# Mutating a minibinder against Cas2

The target is the CRISPR-associated endonuclease Cas2 from Bacteria candidate phyla.

Target sequence: MPKLTNTKRIIIRRAVLRSLKYAGAQLIELAAIPLMARYKGMFQLRPVVVQKIINSLVHEGELERRGKDKYYLTDLGAVRLLPVLRLVKATDGNTRILVFDIPESRRKLRDRFRYHIKLLGFKRHQQSVWVSQYQCEDWIEWLIGYHQVGDFVSLYIGRLVR

Starting minibinder: MSKKEEFEKYYEKIEKEVDKEFKKLEKYSKKEAKKIYSKLYKKYLKELKEEFPEELEEAEENGQLPALFLIEDTLDVLNQ

Here is the predicted structure of the unmutated complex.
Amino acid sequence: MPKLTNTKRIIIRRAVLRSLKYAGAQLIELAAIPLMARYKGMFQLRPVVVQKIINSLVHEGELERRGKDKYYLTDLGAVRLLPVLRLVKATDGNTRILVFDIPESRRKLRDRFRYHIKLLGFKRHQQSVWVSQYQCEDWIEWLIGYHQVGDFVSLYIGRLVR
Amino acid sequence: MSKKEEFEKYYEKIEKEVDKEFKKLEKYSKKEAKKIYSKLYKKYLKELKEEFPEELEEAEENGQLPALFLIEDTLDVLNQ
């Protein structure tokens, strides 16, 4: 079988990560993921090619092997997907409000958290208050866990009345 | 035939066309590939939004847009 080019390998690698994202963040059996099945049909992928890609993702730290044929999407793997997800632009007429005050002693963590919430459309409304119109609740909860800032952050969803 | 069945049949045609172009990816220069994939992406998005807006939104929410995702990822890789 001819070896995949580097470009195609990167693209198929992203397809695997997308499939894992839509299946959830915990233990995943790839053969059961509907999006992965459509990619296999579309690309005519053989199981050995899929396994090589999975092994590469594990070696690079984007997946963690947690049992026979079961994988966990790591924080690194999830962050690698964040810039390419289109779902963060959906709206429903509500405003998402983040209120957080991360201590100065954790300035680097605060700056990285701010960077990531900006990717989800958050803009600073006033001191300690950030707002977005996008339906990004799942990503915000994940980012709070990823940065371990849960003790400093509150998320509200509400309707603007004035 | 339901609107959802029409969408799935139309999307299958898109998948076949995208598969043909992906098999030819290495035959293009980087500049040629960017032009081709950008044109296909704009064409398909316009057609799907005009004819199947609700079905497209549902498929995007459920992650069932492998052809559009492939085009997006190809363009992103080529722009690096």

All structures and outcomes here are computed predictions, and none has been confirmed by experiment.

## Variant 1: p.Glu72Leu

Binder Glu72, in helix 4, forms salt bridges with target Arg18 and Arg86. What happens when leucine takes its place?

Result: Predicted binding is improved, and this variant becomes the current lead. Leu72 packs against target Val84 and Leu87. Covering these hydrophobic loop residues is apparently worth more than the salt bridges, which compete with water.

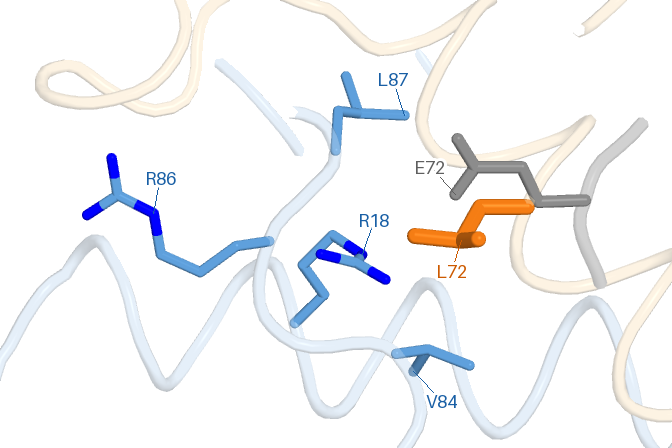
p.Glu72Leu beside target Arg18, Val84, Arg86 and Leu87, with the old side chain gray, the new one orange and target residues blue. Only one of the repeated predictions is pictured each time, with dashes for its possible hydrogen bonds; the text counts only contacts that most of the models share.

## Variant 2: p.Asn62Ser and p.Ala67Val

Binder Asn62, in helix 3, grazes target Tyr22, while Ala67 in helix 4 brushes target Met42. How do a smaller serine and a bulkier valine fare?

Result: The variant ranks lower and is dropped. It cannot be placed reliably on the target. Branched valine may crowd its surroundings, but either mutation could be responsible.

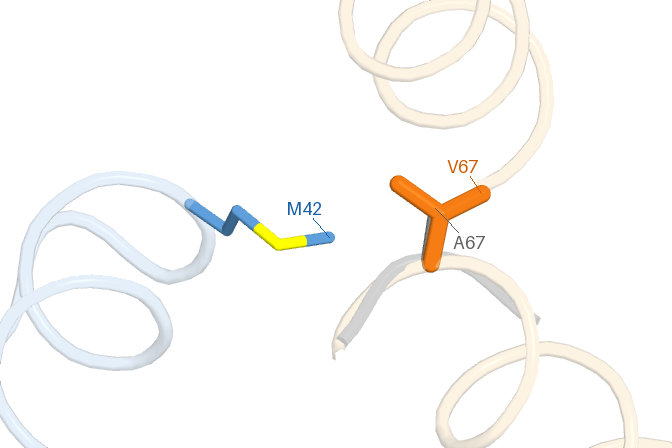
p.Ala67Val near target Met42.

## Variant 3: p.Phe22Val and p.Leu45Val

In helix 1, binder Phe22 lies against target Lys8, Ile11 and Phe43, with a backbone hydrogen bond to Lys8. Leu45, in helix 2, lightly touches target Leu87 and Val88. What if both become valine?

Result: The modelled interface deteriorates sharply, leaving no dependable binding arrangement, and the lead stays. Shrinking both side chains probably leaves gaps at the interface or within the binder.

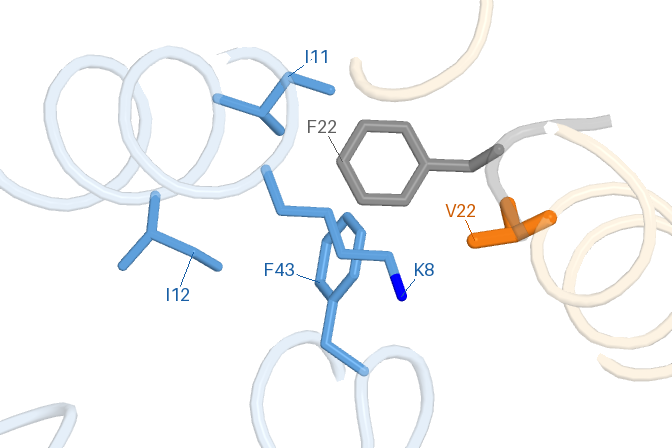
p.Phe22Val with target Lys8, Ile11, Ile12 and Phe43.

## Variant 4: p.Asp19Ser and p.Lys23Leu

One turn apart in helix 1, binder Asp19 rests on target Met42 and Lys23 skims target Lys8 and Gln44. What does removing both charges do?

Result: This is a far better predicted binder and becomes the current lead. Ser19 keeps the Met42 contact and hydrogen-bonds to its backbone, while Leu23 packs against target Gln44. Neutral side chains plausibly suit this uncharged patch, and repulsion from Lys8 may be relieved, though the two contributions cannot be separated.

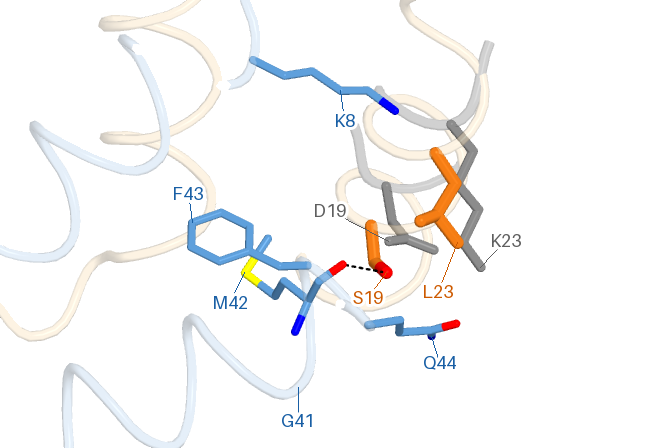
p.Asp19Ser and p.Lys23Leu with target Lys8, Met42, Phe43 and Gln44.

## Variant 5: p.Tyr11Phe and p.Ala67Gly

Binder Tyr11 makes only glancing contact with target Arg38, as Ala67 does with target Met42. Does deleting a hydroxyl from one and a methyl from the other matter?

Result: Predicted binding is greatly reduced, so neither mutation is kept. Both contacts remain marginal and do not explain the drop. One possibility is that flexible glycine destabilizes helix 4.

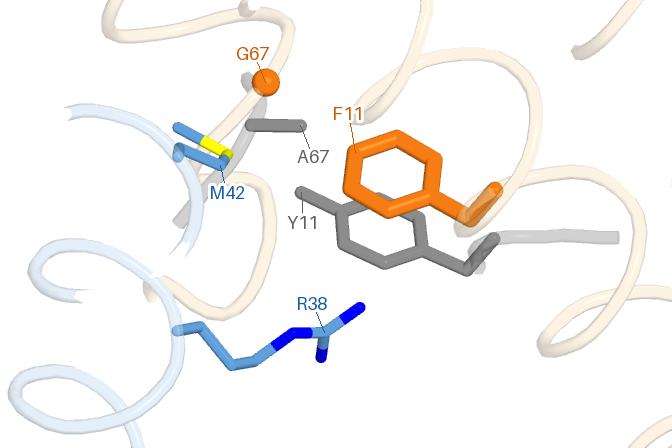
p.Tyr11Phe and p.Ala67Gly with target Arg38 and Met42.

## Variant 6: p.Glu26Asp

Binder Glu26, late in helix 1, touches target Met1 and forms a salt bridge with target Lys8. What is the effect of a shorter acid?

Result: Predicted binding is essentially unchanged, and the lead keeps glutamate. Asp26 preserves the salt bridge and trades Met1 for a hydrogen bond to target Thr5. Either length seems able to reach the lysine.

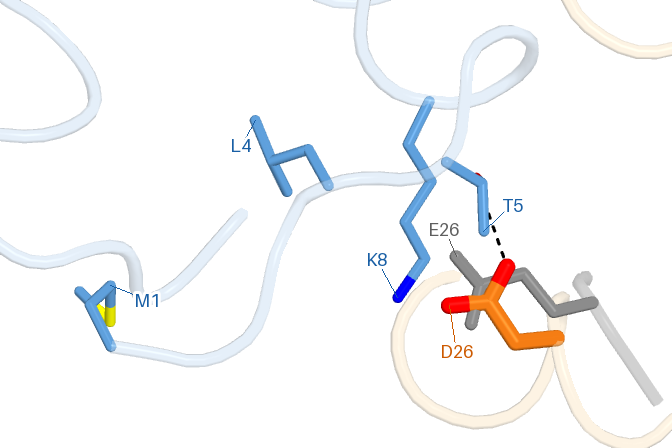
p.Glu26Asp with target Met1, Leu4, Thr5 and Lys8.

## Variant 7: p.Asp73Ser

In helix 4, binder Asp73 sits against target Arg14 and pairs with the charge of target Arg18. How does a small, neutral serine compare?

Result: The variant ranks much lower and is set aside. Ser73 hydrogen-bonds to target Arg18 and the Ala15 backbone, but the binder shifts, and its Asp76 loses a salt bridge to Arg14. Neutral hydrogen bonds seem a poor substitute for a negative charge beside these arginines.

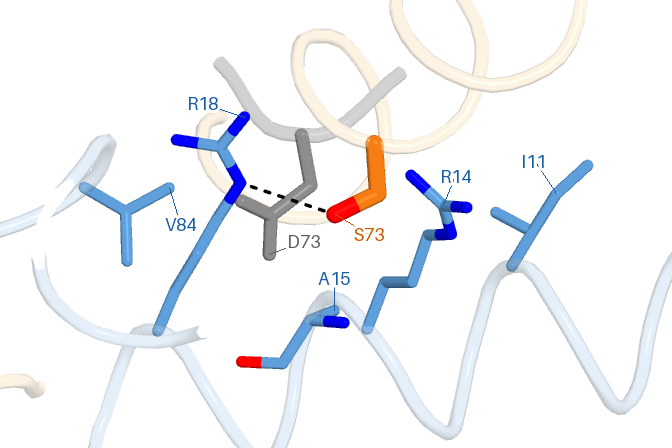
p.Asp73Ser with target Ile11, Arg14, Ala15 and Arg18.

## Variant 8: p.Glu26Asp and p.Leu70Met

Binder Glu26 pairs with target Lys8, and Leu70 in helix 4 packs against target Ile11, Met42 and Phe43. What happens when aspartate at 26 is joined by methionine at 70?

Result: The variant ranks about level with the current lead, which stays. Asp26 behaves as before, while Met70 keeps Met42 and Phe43 and exchanges Ile11 for target Tyr39. Since p.Glu26Asp alone changed little, methionine looks like an even trade on this hydrophobic patch.

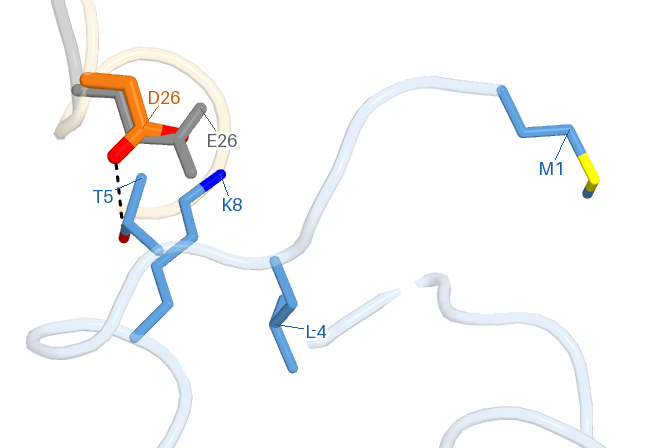
p.Glu26Asp, from the double mutant, with target Met1, Thr5 and Lys8.

## Variant 9: p.Glu55Leu and p.Pro66Lys

Binder Glu55, in helix 3, has no consistent contact with the target. Pro66, at the start of helix 4, nestles against target Leu35, Arg38 and Tyr39. How do leucine and lysine fare in their places?

Result: This is a much poorer predicted binder, with no trustworthy placement, and it is discarded. Lysine would put a long, positive side chain near Arg38, a plausible problem, though p.Glu55Leu may contribute too.

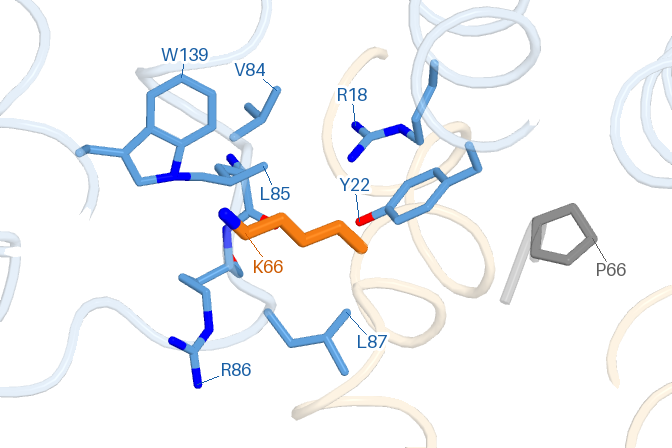
p.Pro66Lys laid onto the earlier design's pose, with target Arg18, Tyr22, Val84 and Arg86.

## Variant 10: p.Tyr11Asp

Binder Tyr11, in helix 1, only just reaches target Arg38. What does an oppositely charged aspartate do there?

Result: The mutation is expected to reduce affinity greatly and is not kept. Asp11 does form a salt bridge with Arg38, and nearby contacts offer no clear explanation for the loss. Tyrosine may support the binder's own fold, and aspartate is a weak helix former.

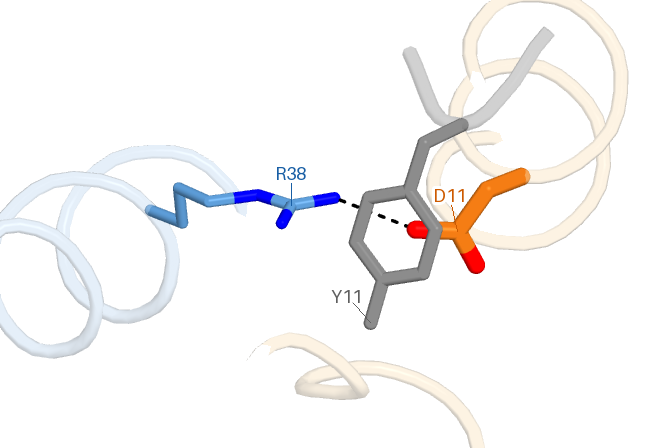
p.Tyr11Asp beside target Arg38.

## Variant 11: p.Pro66Asn

The ring of binder Pro66 fits against target Leu35, Arg38 and Tyr39. What if this position alone changes, to polar asparagine?

Result: The modelled interface deteriorates badly, so proline stays. Asn66 merely brushes target Ser19, Arg38 and Met42, and binder Glu15 loses its salt bridge with Arg38. Proline's compact, nonpolar ring probably fills this site while steadying the start of the helix, which would fit the lysine variant too.

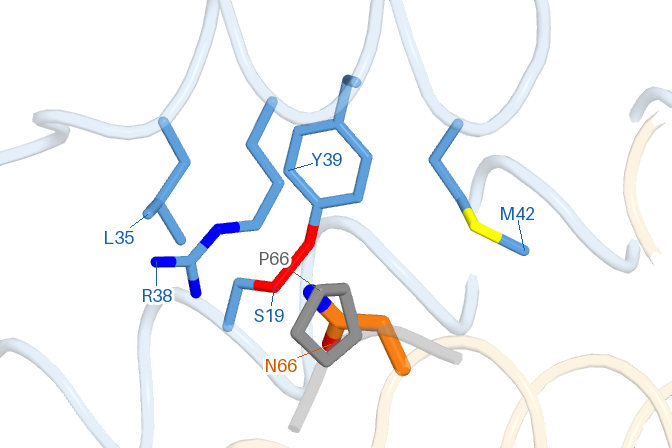
p.Pro66Asn with target Ser19, Leu35, Arg38, Tyr39 and Met42.

## Variant 12: p.Ser29Leu

Binder Ser29 lies in the loop after helix 1 and makes no persistent target contact. What does a larger, hydrophobic leucine bring?

Result: The variant ranks far lower, its position on the target is uncertain, and the lead stands. Interface contacts cannot explain this. Serines often cap a neighboring helix, so the cause may lie in the binder's fold.

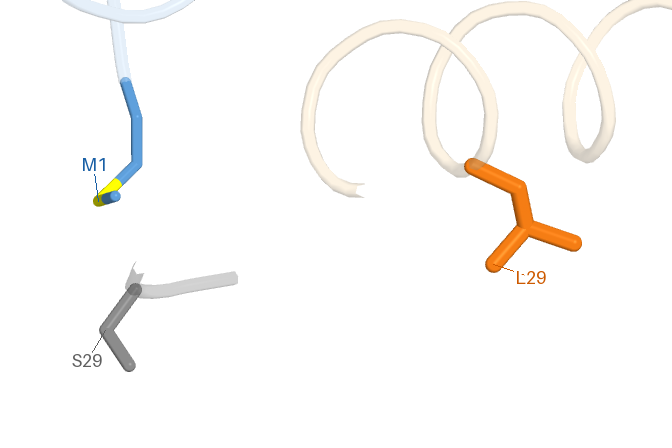
p.Ser29Leu laid onto the earlier design's pose, with target Met1.

## Variant 13: p.Glu15Phe and p.Glu26Asn

In helix 1, binder Glu15 forms a salt bridge with target Arg38 and touches target Met42, while Glu26 pairs with target Lys8. How do an aromatic ring and an amide compare with these acids?

Result: Predicted binding is strongly reduced, and the lead keeps both glutamates. Phe15 packs against Arg38 and Met42, and Asn26 hydrogen-bonds to target Thr5. Both original salt bridges are gone, a likely cost even though binder Glu12 now pairs with Arg38.

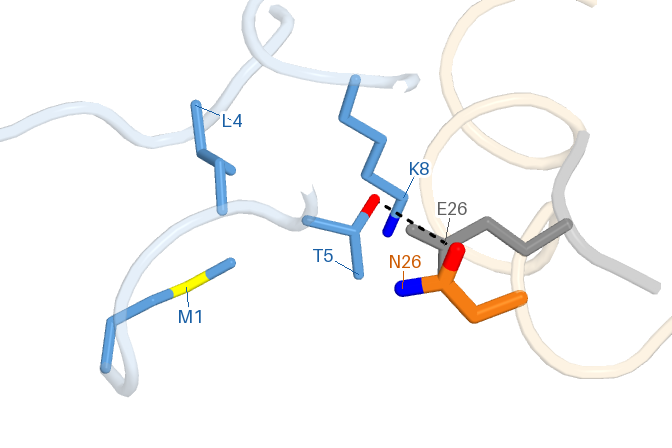
p.Glu26Asn with target Met1, Leu4, Thr5 and Lys8.

## Variant 14: p.Glu60Asp and p.Leu70Met

Binder Glu60, in helix 3, forms a salt bridge with target Arg86, touches target Leu87 and hydrogen-bonds to its backbone. Leu70 contacts target Ile11, Met42 and Phe43. What comes of combining a shorter acid with methionine?

Result: The modelled interface improves, making this the current lead. Asp60 retains its interactions and also packs against Arg86, while Met70 rests on Met42 and Phe43. Binder Glu57 gains a salt bridge to Arg86, and binder Leu65 and Phe69 reach target Leu87 and Val84, respectively. A closer fit around this loop may explain the gain, although p.Glu60Asp is never tested alone.

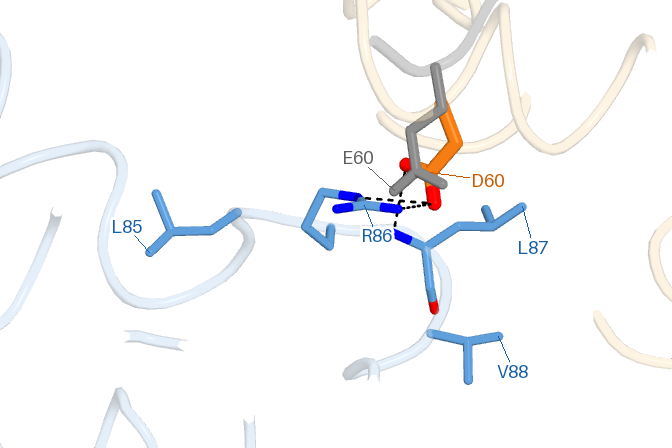
p.Glu60Asp with target Leu85, Arg86, Leu87 and Val88.

## Variant 15: p.Glu61Tyr and p.Met70Trp

Binder Glu61, in helix 3, lightly touches target Tyr22 and Arg86, and Met70 lies on target Met42 and Phe43. What happens with large aromatics at both sites?

Result: The pair is expected to reduce affinity severely and is dropped. No reliable complex emerges. Tryptophan may be too bulky for a space that accepts leucine or methionine, but the tyrosine could also be at fault.

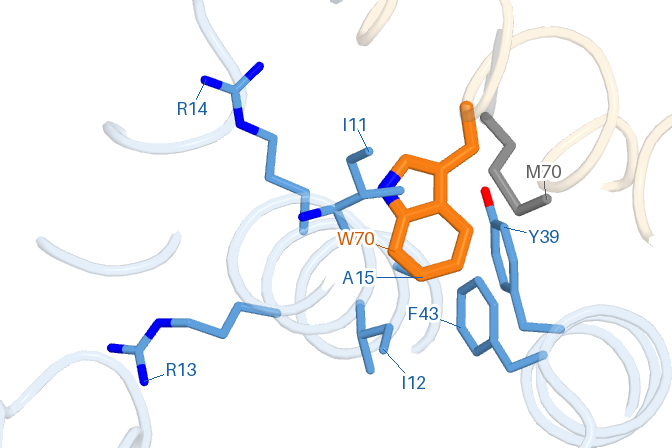
p.Met70Trp laid onto the earlier design's pose, with target Ile11, Ala15, Tyr39 and Phe43.

## Variant 16: p.Asp73Asn

In the current lead, binder Asp73 forms salt bridges with target Arg14 and Arg18. How does asparagine, similar in shape but uncharged, perform?

Result: It gives a far poorer predicted binder, so aspartate remains. Asn73 hydrogen-bonds to Arg14 and the backbone of target Ile11, but the salt bridges vanish. Together with the serine variant, this points to charge as the feature that matters.

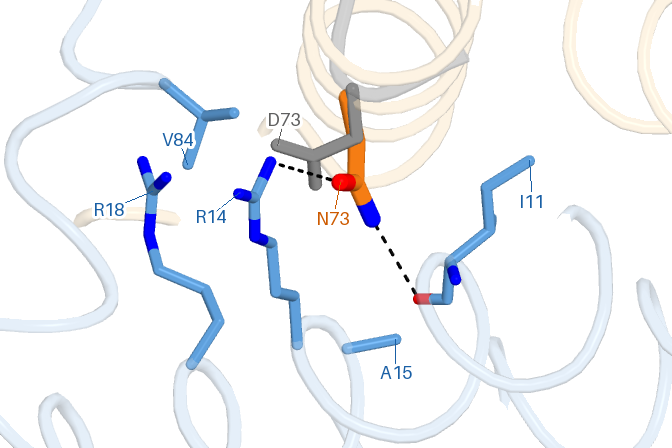
p.Asp73Asn with target Ile11, Arg14, Ala15 and Arg18.

## Variant 17: p.Glu26Met and p.Glu57Gln

Binder Glu26 pairs with target Lys8, and Glu57 in helix 3 pairs with target Arg86. What if both become neutral?

Result: Predicted binding is reduced, and the lead is retained. Met26 packs against target Leu4, Thr5 and Lys8, while Gln57 has no lasting target contact. The added packing apparently does not repay the lost salt bridges, whose separate values are unknown.

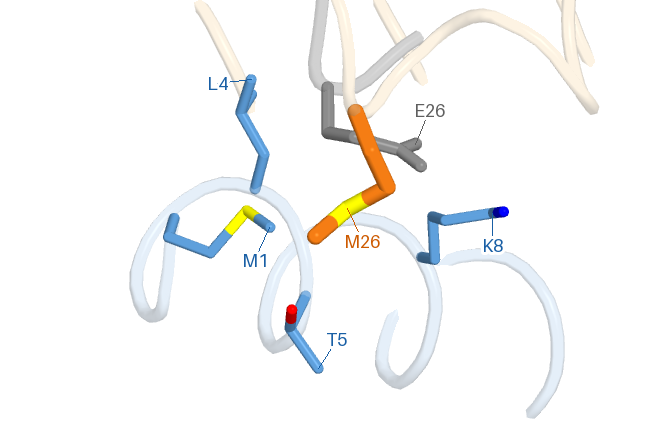
p.Glu26Met with target Met1, Leu4, Thr5 and Lys8.

## Variant 18: p.Glu15Gln and p.Tyr41Phe

Binder Glu15 pairs with target Arg38 and touches target Met42, while Tyr41 in helix 2 packs against target Leu87. What do these two conservative swaps do?

Result: The variant ranks lower and is not adopted. Both residues keep their packing, but Gln15 offers Arg38 a hydrogen bond in place of the salt bridge. Lost charge is a plausible cause, though the missing tyrosine hydroxyl could also matter.

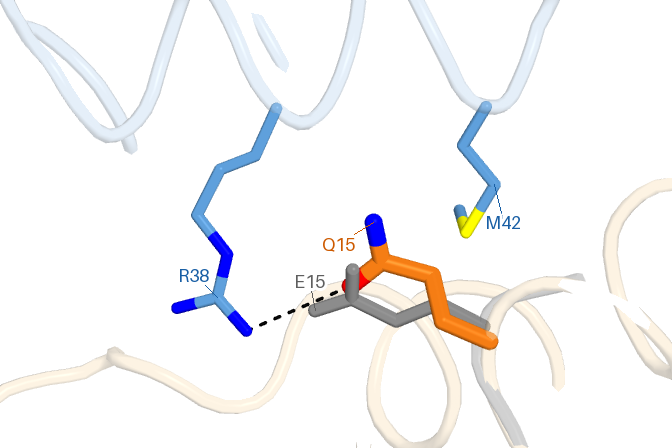
p.Glu15Gln with target Arg38 and Met42.

## The resulting design

The best design overall is variant 14, carrying p.Asp19Ser, p.Lys23Leu, p.Glu60Asp, p.Leu70Met and p.Glu72Leu. It is a far better predicted binder than the starting design, and its interface is modelled with confidence.

Final sequence: MSKKEEFEKYYEKIEKEVSKEFLKLEKYSKKEAKKIYSKLYKKYLKELKEEFPEELEEADENGQLPALFMILDTLDVLNQ

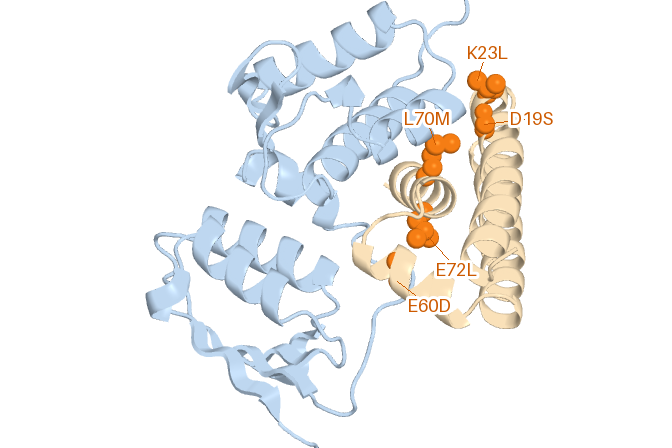
The whole final complex, with the target pale blue, the binder pale orange and side chains that differ from the start as orange spheres.

## What this target wants from a binder

The predictions favor hydrophobic packing in two regions. Binder Phe22, Pro66 and a leucine or methionine at 70 cover the helical surface around target Ile11, Leu35, Tyr39, Met42 and Phe43. Binder Phe69 and Leu72, helped by Tyr41, Leu45, Leu56, Leu65 and Leu68, enclose the target loop bearing Val84 and Leu87. Near target Met42 and Gln44, the neutral binder pair Ser19 and Leu23 is preferred.

Around this packing, the predictions favor acids facing the target's basic residues. The clearest case is binder Asp73, beside target Arg14 and Arg18. Evidence from double mutants also supports binder Glu15 for Arg38, either acid at 26 for Lys8, and Glu57 and Asp60 for Arg86. A salt bridge is no guarantee, however, as leucine outranks glutamate at 72 and tyrosine outranks aspartate at 11.

The predictions argue against neutralizing binder Asp73, putting a polar residue in place of Pro66 or swapping Ser29 for leucine. Shrinking Phe22, altering Ala67 and placing tryptophan at 70 also look risky, although each was tested only alongside another mutation.